# Nanobody mutations against a Vibrionaceae glutaredoxin

Target, glutaredoxin from Vibrionaceae: MKRITLYMGPRCPHCEAAKAYLDKKGLRYRVVDTATPKGKKLLAATGSRGVPVICIGDTTLRGFSPKAVEKALKGE

Starting nanobody, numbered sequentially along the chain: QVQLQESGGGSVQAGGSLKLSCAASGRTFSDYVIGWFRQAPGQDREFVATILTDGSTFYADSVKGRFTISRDNAKNTGYLQMNSLKPEDTAVYYCAAERSGPGGRYSSDIYWGQGTQVTVSS

Structure prediction before any mutation:
């Protein structure tokens, strides 16, 4: 039920791990492509300078860790 | 600084196997996420597999069940075991290493090897 947004860019090993993790869990999520001007502005609005960023409800995760994602999902 | 050198590429018939290696010099691999990407002629470089510092593995859908990523931190080497190879797996394969900070935080330092050719003939 929590909204999930993944901010990612090209050729980013951490980003691809995050995406594959969300897919493996069967979670619905939106992708923001930070290689576009709009995506760069949206990334900056999260307060992060780099990717990946994962927003889960009101929680913003900077970087990707399976543990951090699971904790954010359970805190619903 | 990390220098990466891929090896193990070559030509193989469909259904065959190859094992790629990614040897690192300059720093220990233990703090790095290792990724494999590939690029076919006229295509963008695409994700294949990644292994995190905690050993968790992730794969592109096109290679799940056929490829296995692994690492040996004592040897500063990552591996990609490729089984049941198909002609569409033909590409230059690139190793990437990205330093992982606390809590899985990224680093801006992503290092790439020069690539190794894999050719799968039908």
């Amino acid at each position: 039920m929590k909204r999930i947004t993944l901010y990612m860019g090209p050729r980013c090993p951490h980003c691809e791990a995050a995406k594959a993790y969300l897919d493996k869990k069967g979670l619905r999520y939106r992708v923001v492509d930070t290689a576009t001007p709009k995506g760069k502005k949206l990334l900056a609005a999260t307060g992060s300078r780099g990717v990946p960023v994962i927003c889960i409800g009101d929680t913003t995760l900077r970087g990707f860790s399976p543990k951090a994602v699971e904790k954010a999902l359970k805190g619903e | 600084q990390v220098q990466l050198q891929e090896s193990g590429g070559g030509s193989v018939q469909a259904g065959g196997s190859l094992k790629l290696s990614c040897a690192a010099s300059g720093r220990t691999f233990s703090d790095y996420v290792i990724g494999w990407f590939r690029q076919a002629p006229g295509q963008d470089r695409e994700f294949v597999a990644t292994i995190l510092t905690d050993g968790s593995t992730f794969y592109a859908d096109s290679v799940k069940g056929r490829f296995t990523i692994s690492r040996d931190n004592a040897k500063n080497t990552g591996y990609l075991q490729m089984n049941s190879l198909k002609p569409e797996d033909t590409a230059v394969y690139y190793c990437a290493a990205e330093r992982s900070g606390p809590g899985g935080r990224y680093s801006s330092d992503i290092y790439w090897g020069q690539g190794t050719q894999v050719t799968v003939s039908s």

Every structure and binding effect described here was predicted by computation, not measured.

## L52D

L52D, in CDR2, was predicted to destabilize the complex severely, so the starting design remained the baseline. The leucine had rested against target F64 and P66, and with aspartate the nanobody could not be placed reliably. A short, charged side chain probably pays a high price for shedding water beside these nonpolar rings.

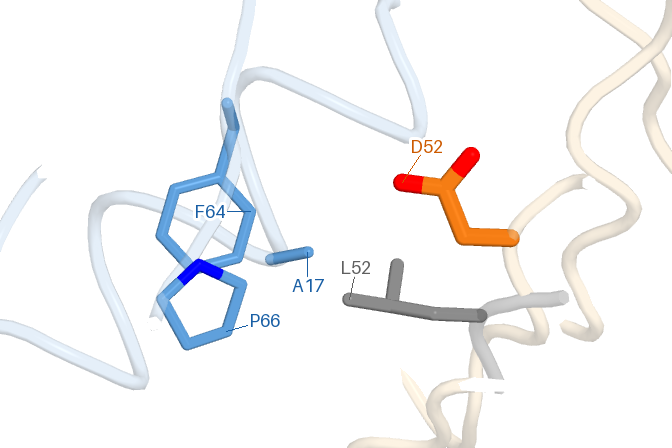
L52D near target A17, F64 and P66, with the old side chain in gray, the new one in orange and target residues in blue. In every panel, a dashed line is a polar contact in that particular model; only those that persist from model to model count as bonds in the text.

## L52R

Arginine at the same position, L52R, gave a large predicted loss. No dependable binding arrangement emerged to replace the leucine's contacts with target F64 and P66. Since both charges fared badly, the likely problem was the loss of a compact hydrophobic group.

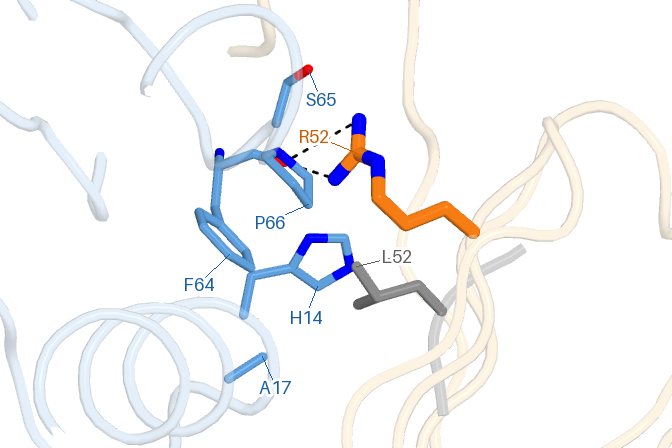
L52R beside target H14, A17, F64 and P66.

## G104H+Y106M

The CDR3 pair G104H+Y106M left predicted binding essentially unchanged and was not kept. Binder G104 had only grazed target H14, G63 and F64, whereas histidine leaned on target R62, which binder R105 stopped packing against. Methionine gave up the tyrosine's contacts with target G50 and V51 and merely brushed target R49. A gain at one position may have offset a loss at the other, but neither mutation was tried alone.

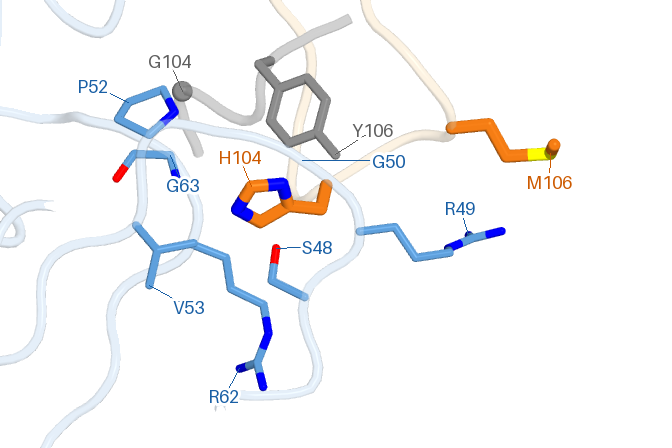
G104H+Y106M near target R49, G50 and R62, with the old binder laid onto the new pose.

## Y59L+S100G

Y59L in CDR2 with S100G in CDR3 brought neither a predicted gain nor a loss, and the baseline stayed. Both sites were peripheral: tyrosine and leucine alike skimmed target A20, and glycine lost only the serine's faint contact with target H14. Elsewhere, binder T50 gained packing and a hydrogen bond to the backbone of target P13, while binder L52 and R105 loosened from target P66 and R62, respectively.

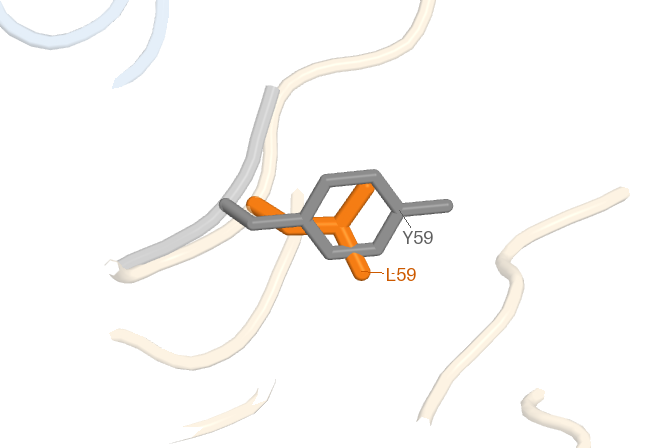
Y59L, with no target residue close enough to be drawn.

## F58M

F58M, in CDR2, made a much poorer predicted binder and was dropped. Methionine reached the same target residues as phenylalanine (A17, A20, Y21 and F64), although binder L52 lost its packing against target P66. The contacts explain little of so large an effect. A rigid, flat ring may fill this partly aromatic patch better than a flexible chain.

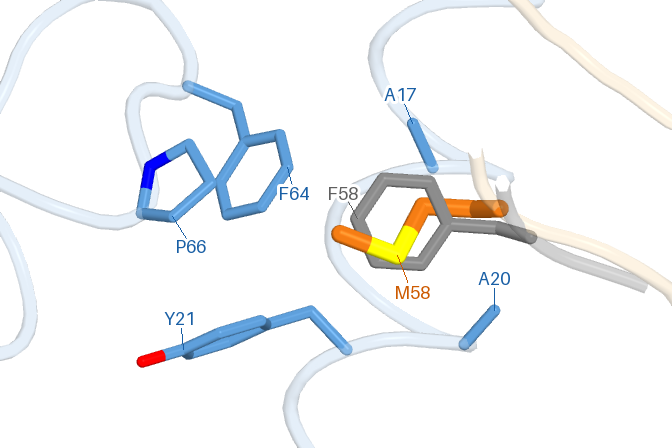
F58M among target A17, A20, Y21 and F64.

## A96V+E98M

Together, the CDR3 mutations A96V+E98M were predicted to stabilize the complex, and this candidate became the baseline. Valine packed against target P13, which alanine had scarcely reached. Methionine gave up the glutamate's hydrogen bonds to target H14, but kept contact with target P13 and H14 and extended to C12.

Binder T50 also gained a hydrogen bond to the target P13 backbone, while binder R105 and I110 lost packing against target R62 and P13, respectively. Nonpolar cover around the target's cysteine and proline plausibly outweighed these losses, though the credit cannot be divided between the mutations.

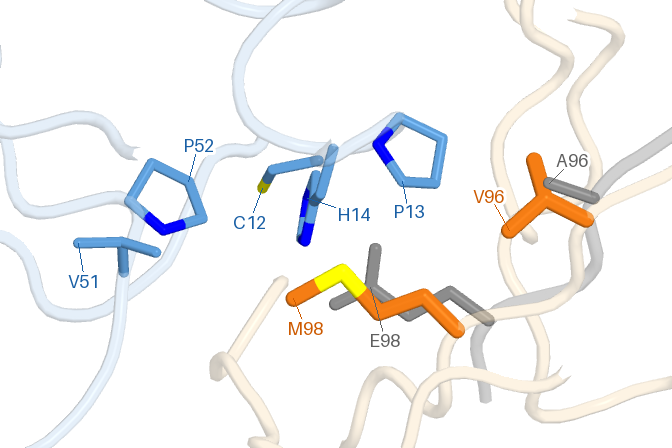
A96V+E98M beside target C12, P13 and H14.

## L52K+G104A

Combining L52K in CDR2 with G104A in CDR3 was predicted to weaken binding sharply, and neither was retained. In the baseline, L52 lay against target F64 and G104 lightly touched target R62 and G63. The candidate had no trustworthy pose. The earlier charged replacements for binder L52 make lysine the natural suspect, but the alanine may have contributed.

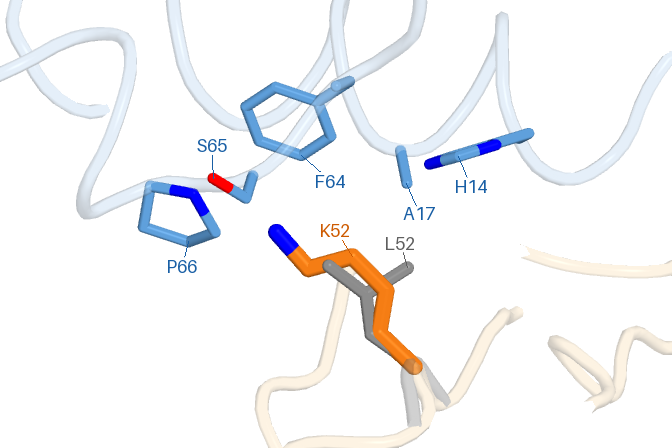
L52K near target A17, F64 and P66, with the variant laid onto the earlier design's pose.

## Y106V

A large predicted loss followed Y106V in CDR3, leaving the baseline in place. Tyrosine had packed against target G50, R62 and G63, whereas valine made only glancing contact with those residues and with target V51 and P52. The hydrogen bond from binder T50 to the target P13 backbone also disappeared. Valine is hydrophobic, but was probably too short to span this surface.

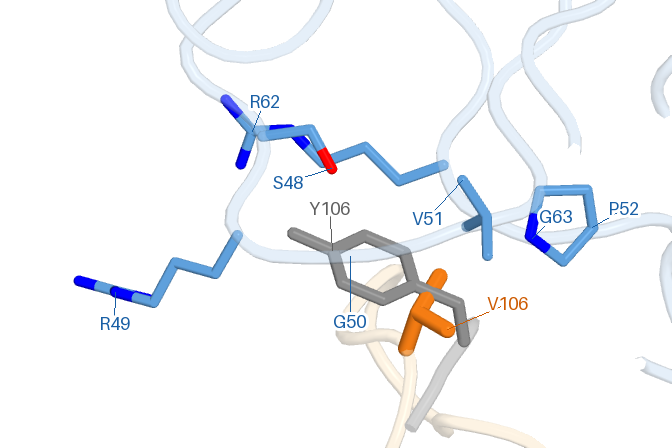
Y106V with target G50, V51, P52, R62 and G63.

## Y106G

Y106G, which removed that side chain altogether, was predicted to destabilize the complex greatly and was discarded. With no ring to lie against target G50, R62 and G63, the nanobody had no well-defined position. Glycine may also have loosened CDR3, although the valine result suggests that losing the ring was costly in itself.

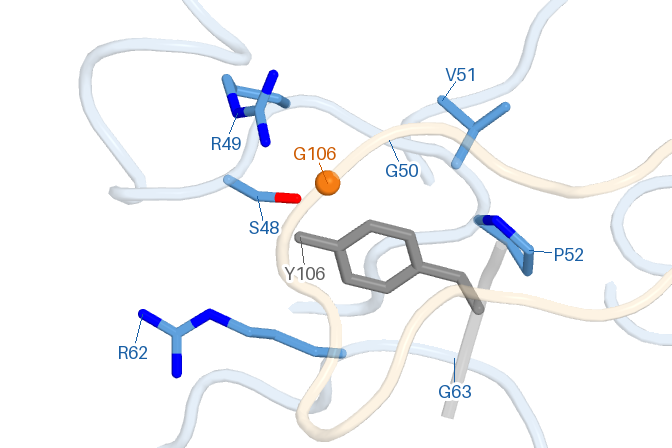
Y106G near target G50, R62 and G63, with the variant superimposed on the earlier design's pose.

## L52Y

The CDR2 candidate L52Y was a far poorer predicted binder and was set aside. Leucine had contacted target F64, but tyrosine yielded no reliable complex to inspect. Avoiding charge was evidently not enough here, and the bulky ring or its hydroxyl may not fit where leucine did.

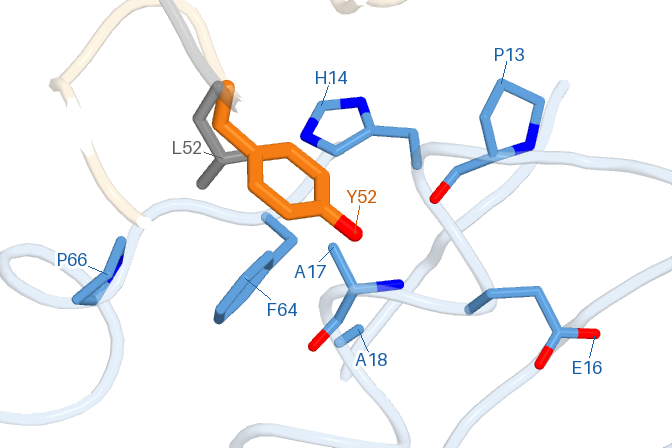
L52Y near target H14, A17, F64 and P66, with the variant placed on the earlier design's pose.

## F58S

F58S was predicted to weaken binding substantially, so CDR2 kept its phenylalanine. Of the ring's contacts with target A17, A20, Y21 and F64, serine retained only A20, and the nanobody shifted. Binder V33 came away from target P13 and H14, and binder T50 lost its hydrogen bond to the target P13 backbone. New packing by binder L52, I110 and W112, on target Y21, H14 and P13 respectively, did not compensate. The ring probably helped hold the nanobody's orientation.

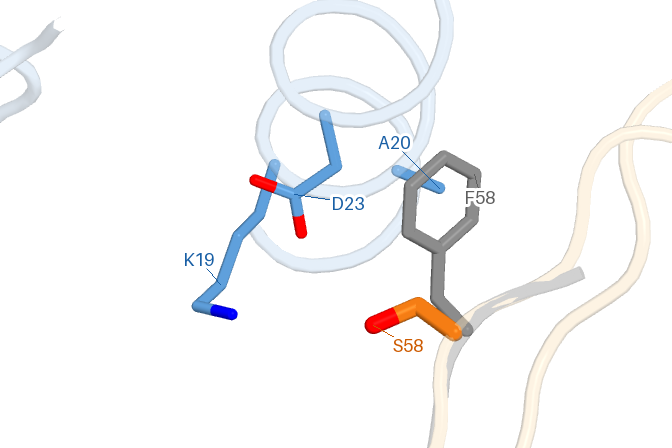
F58S near target K19, A20 and D23, with the old binder superimposed on the new pose.

## R105G

R105G, in CDR3, produced a predicted gain and joined A96V+E98M in the baseline. The arginine had only marginal contact with target R62, and glycine had no persistent contact at all. These two positive side chains had been close in the starting design, so relief of charge repulsion is a plausible reason. Extra backbone freedom in the loop is another.

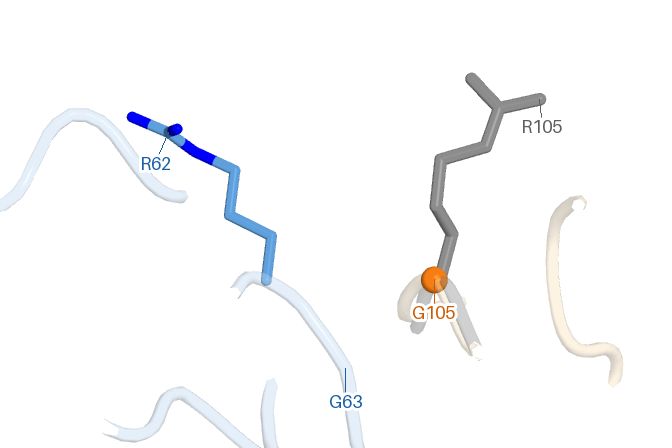
R105G beside target R62 and G63.

## G35I+M98V

Pairing G35I in CDR1 with M98V in CDR3 led to a heavy predicted loss, and both were dropped. Binder G35 had just reached target P13, while binder M98 covered target C12, P13 and H14. The candidate could not be positioned with confidence. Isoleucine may have crowded the proline, or valine may have lacked methionine's reach; the pair does not separate these possibilities.

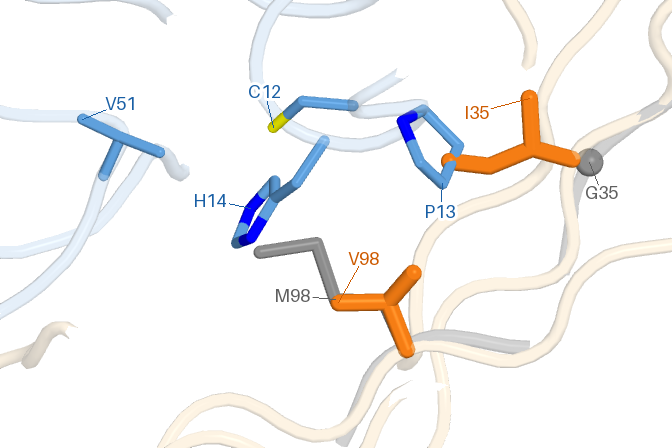
G35I+M98V near target C12, P13 and H14, with the variant laid onto the earlier design's pose.

## F58M on A96V+E98M+R105G

On the updated baseline, F58M was predicted to weaken binding, though less severely than before, and was not adopted. Methionine again met target A17, A20, Y21 and F64, just as phenylalanine did, so the contacts do not account for the loss. Seeing it in both backgrounds supports a preference for the ring's shape or rigidity.

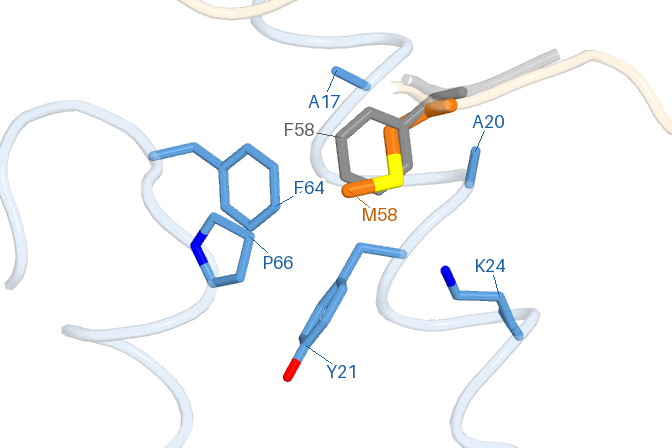
F58M with target A17, A20, Y21, K24 and F64.

## V33A+Y59A

V33A in CDR1 plus Y59A in CDR2 made a much poorer predicted binder, and the baseline stood. Binder residue 33 kept target H14 but lost P13, and binder residue 59 lost its slight contact with target A20. Binder T50 also lost its packing and hydrogen bond at target P13, while binder L52 and Y106 picked up target A17 and G63, respectively. Thinner cover around the proline is a likely cause, although V33A was never isolated.

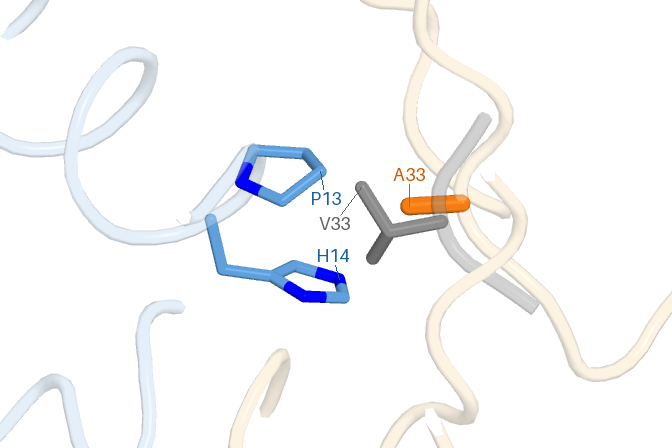
V33A next to target P13 and H14.

## R99Y

The CDR3 mutation R99Y was predicted to strengthen binding and was carried into the baseline. Neither arginine nor tyrosine touched the target consistently. Elsewhere, binder Y106 gained packing against target S48 and a hydrogen bond to the backbone of target R49. Framework residue F37 reached target C12, while binder V33 lost target P13. The benefit was presumably indirect, perhaps through a change in how CDR3 sat.

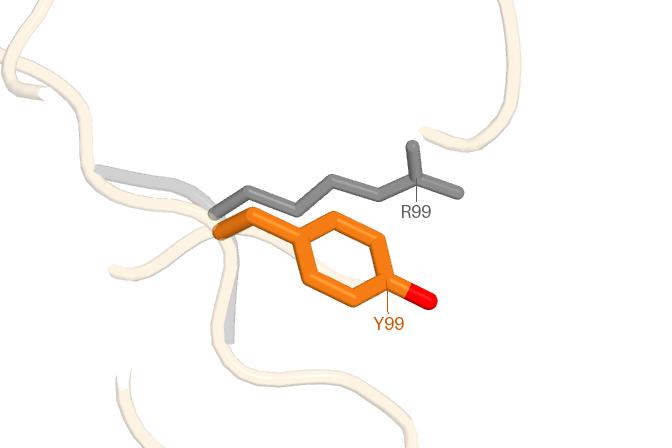
R99Y, with no target residue near enough to appear.

## G104Y

G104Y, in CDR3, was predicted to destabilize the complex and was not kept. Glycine had formed a backbone-to-backbone hydrogen bond with target F64, whereas tyrosine only brushed target R62. Binder Y106 traded packing on target V51 and V53 for R49, and binder S107 lost its backbone hydrogen bond with target V51. Added bulk probably displaced the loop. Histidine had been tolerated here alongside Y106M in the starting design, so the preference for glycine may depend on the surrounding loop.

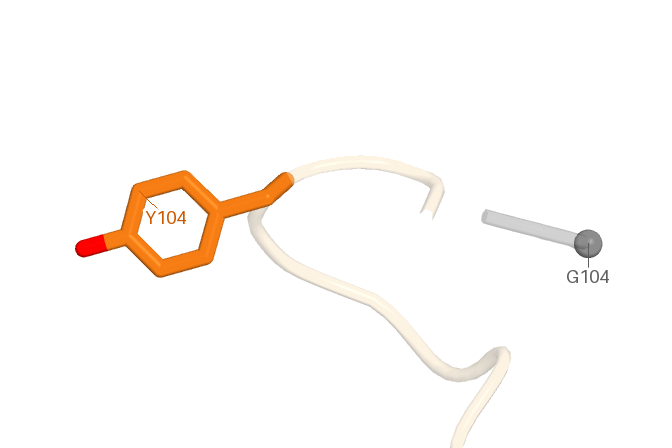
G104Y, with the old binder laid onto the new pose and no target residue close enough to be drawn.

## A96V+E98M+R99Y+R105G

The best design overall carried these four CDR3 mutations. It was a far better predicted binder than the starting nanobody, and its interface was modelled with confidence.

Final sequence: QVQLQESGGGSVQAGGSLKLSCAASGRTFSDYVIGWFRQAPGQDREFVATILTDGSTFYADSVKGRFTISRDNAKNTGYLQMNSLKPEDTAVYYCVAMYSGPGGGYSSDIYWGQGTQVTVSS

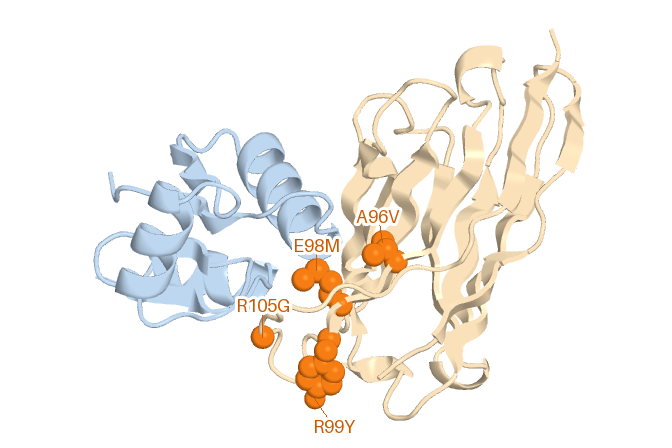
The whole final complex, with the target in pale blue, the binder in pale orange and the side chains that differ from the start as orange spheres.

The predictions favored nonpolar cover over target C12, P13 and H14, supplied by binder V33, F37, V96, M98 and I110, with binder T50 hydrogen bonding to the proline's backbone. On the patch formed by target A17, A20, Y21, F64 and P66, they favored an aromatic ring at binder position 58 and a compact hydrophobic leucine at 52.

Along target S48 to V53 and R62, the preferred arrangement was a large aromatic side chain at binder position 106, flanked by backbone hydrogen bonds from binder G104 to target F64 and from binder S107 to target V51. Glycine at binder position 105 and tyrosine at 99 were each favored over arginine, despite making no steady contact.

In the binder, the predictions argued against charge or a bulky ring at 52, loss of the ring at 58, small residues at 106, a positive charge near target R62, and bulk at 104 once its backbone was paired with the target.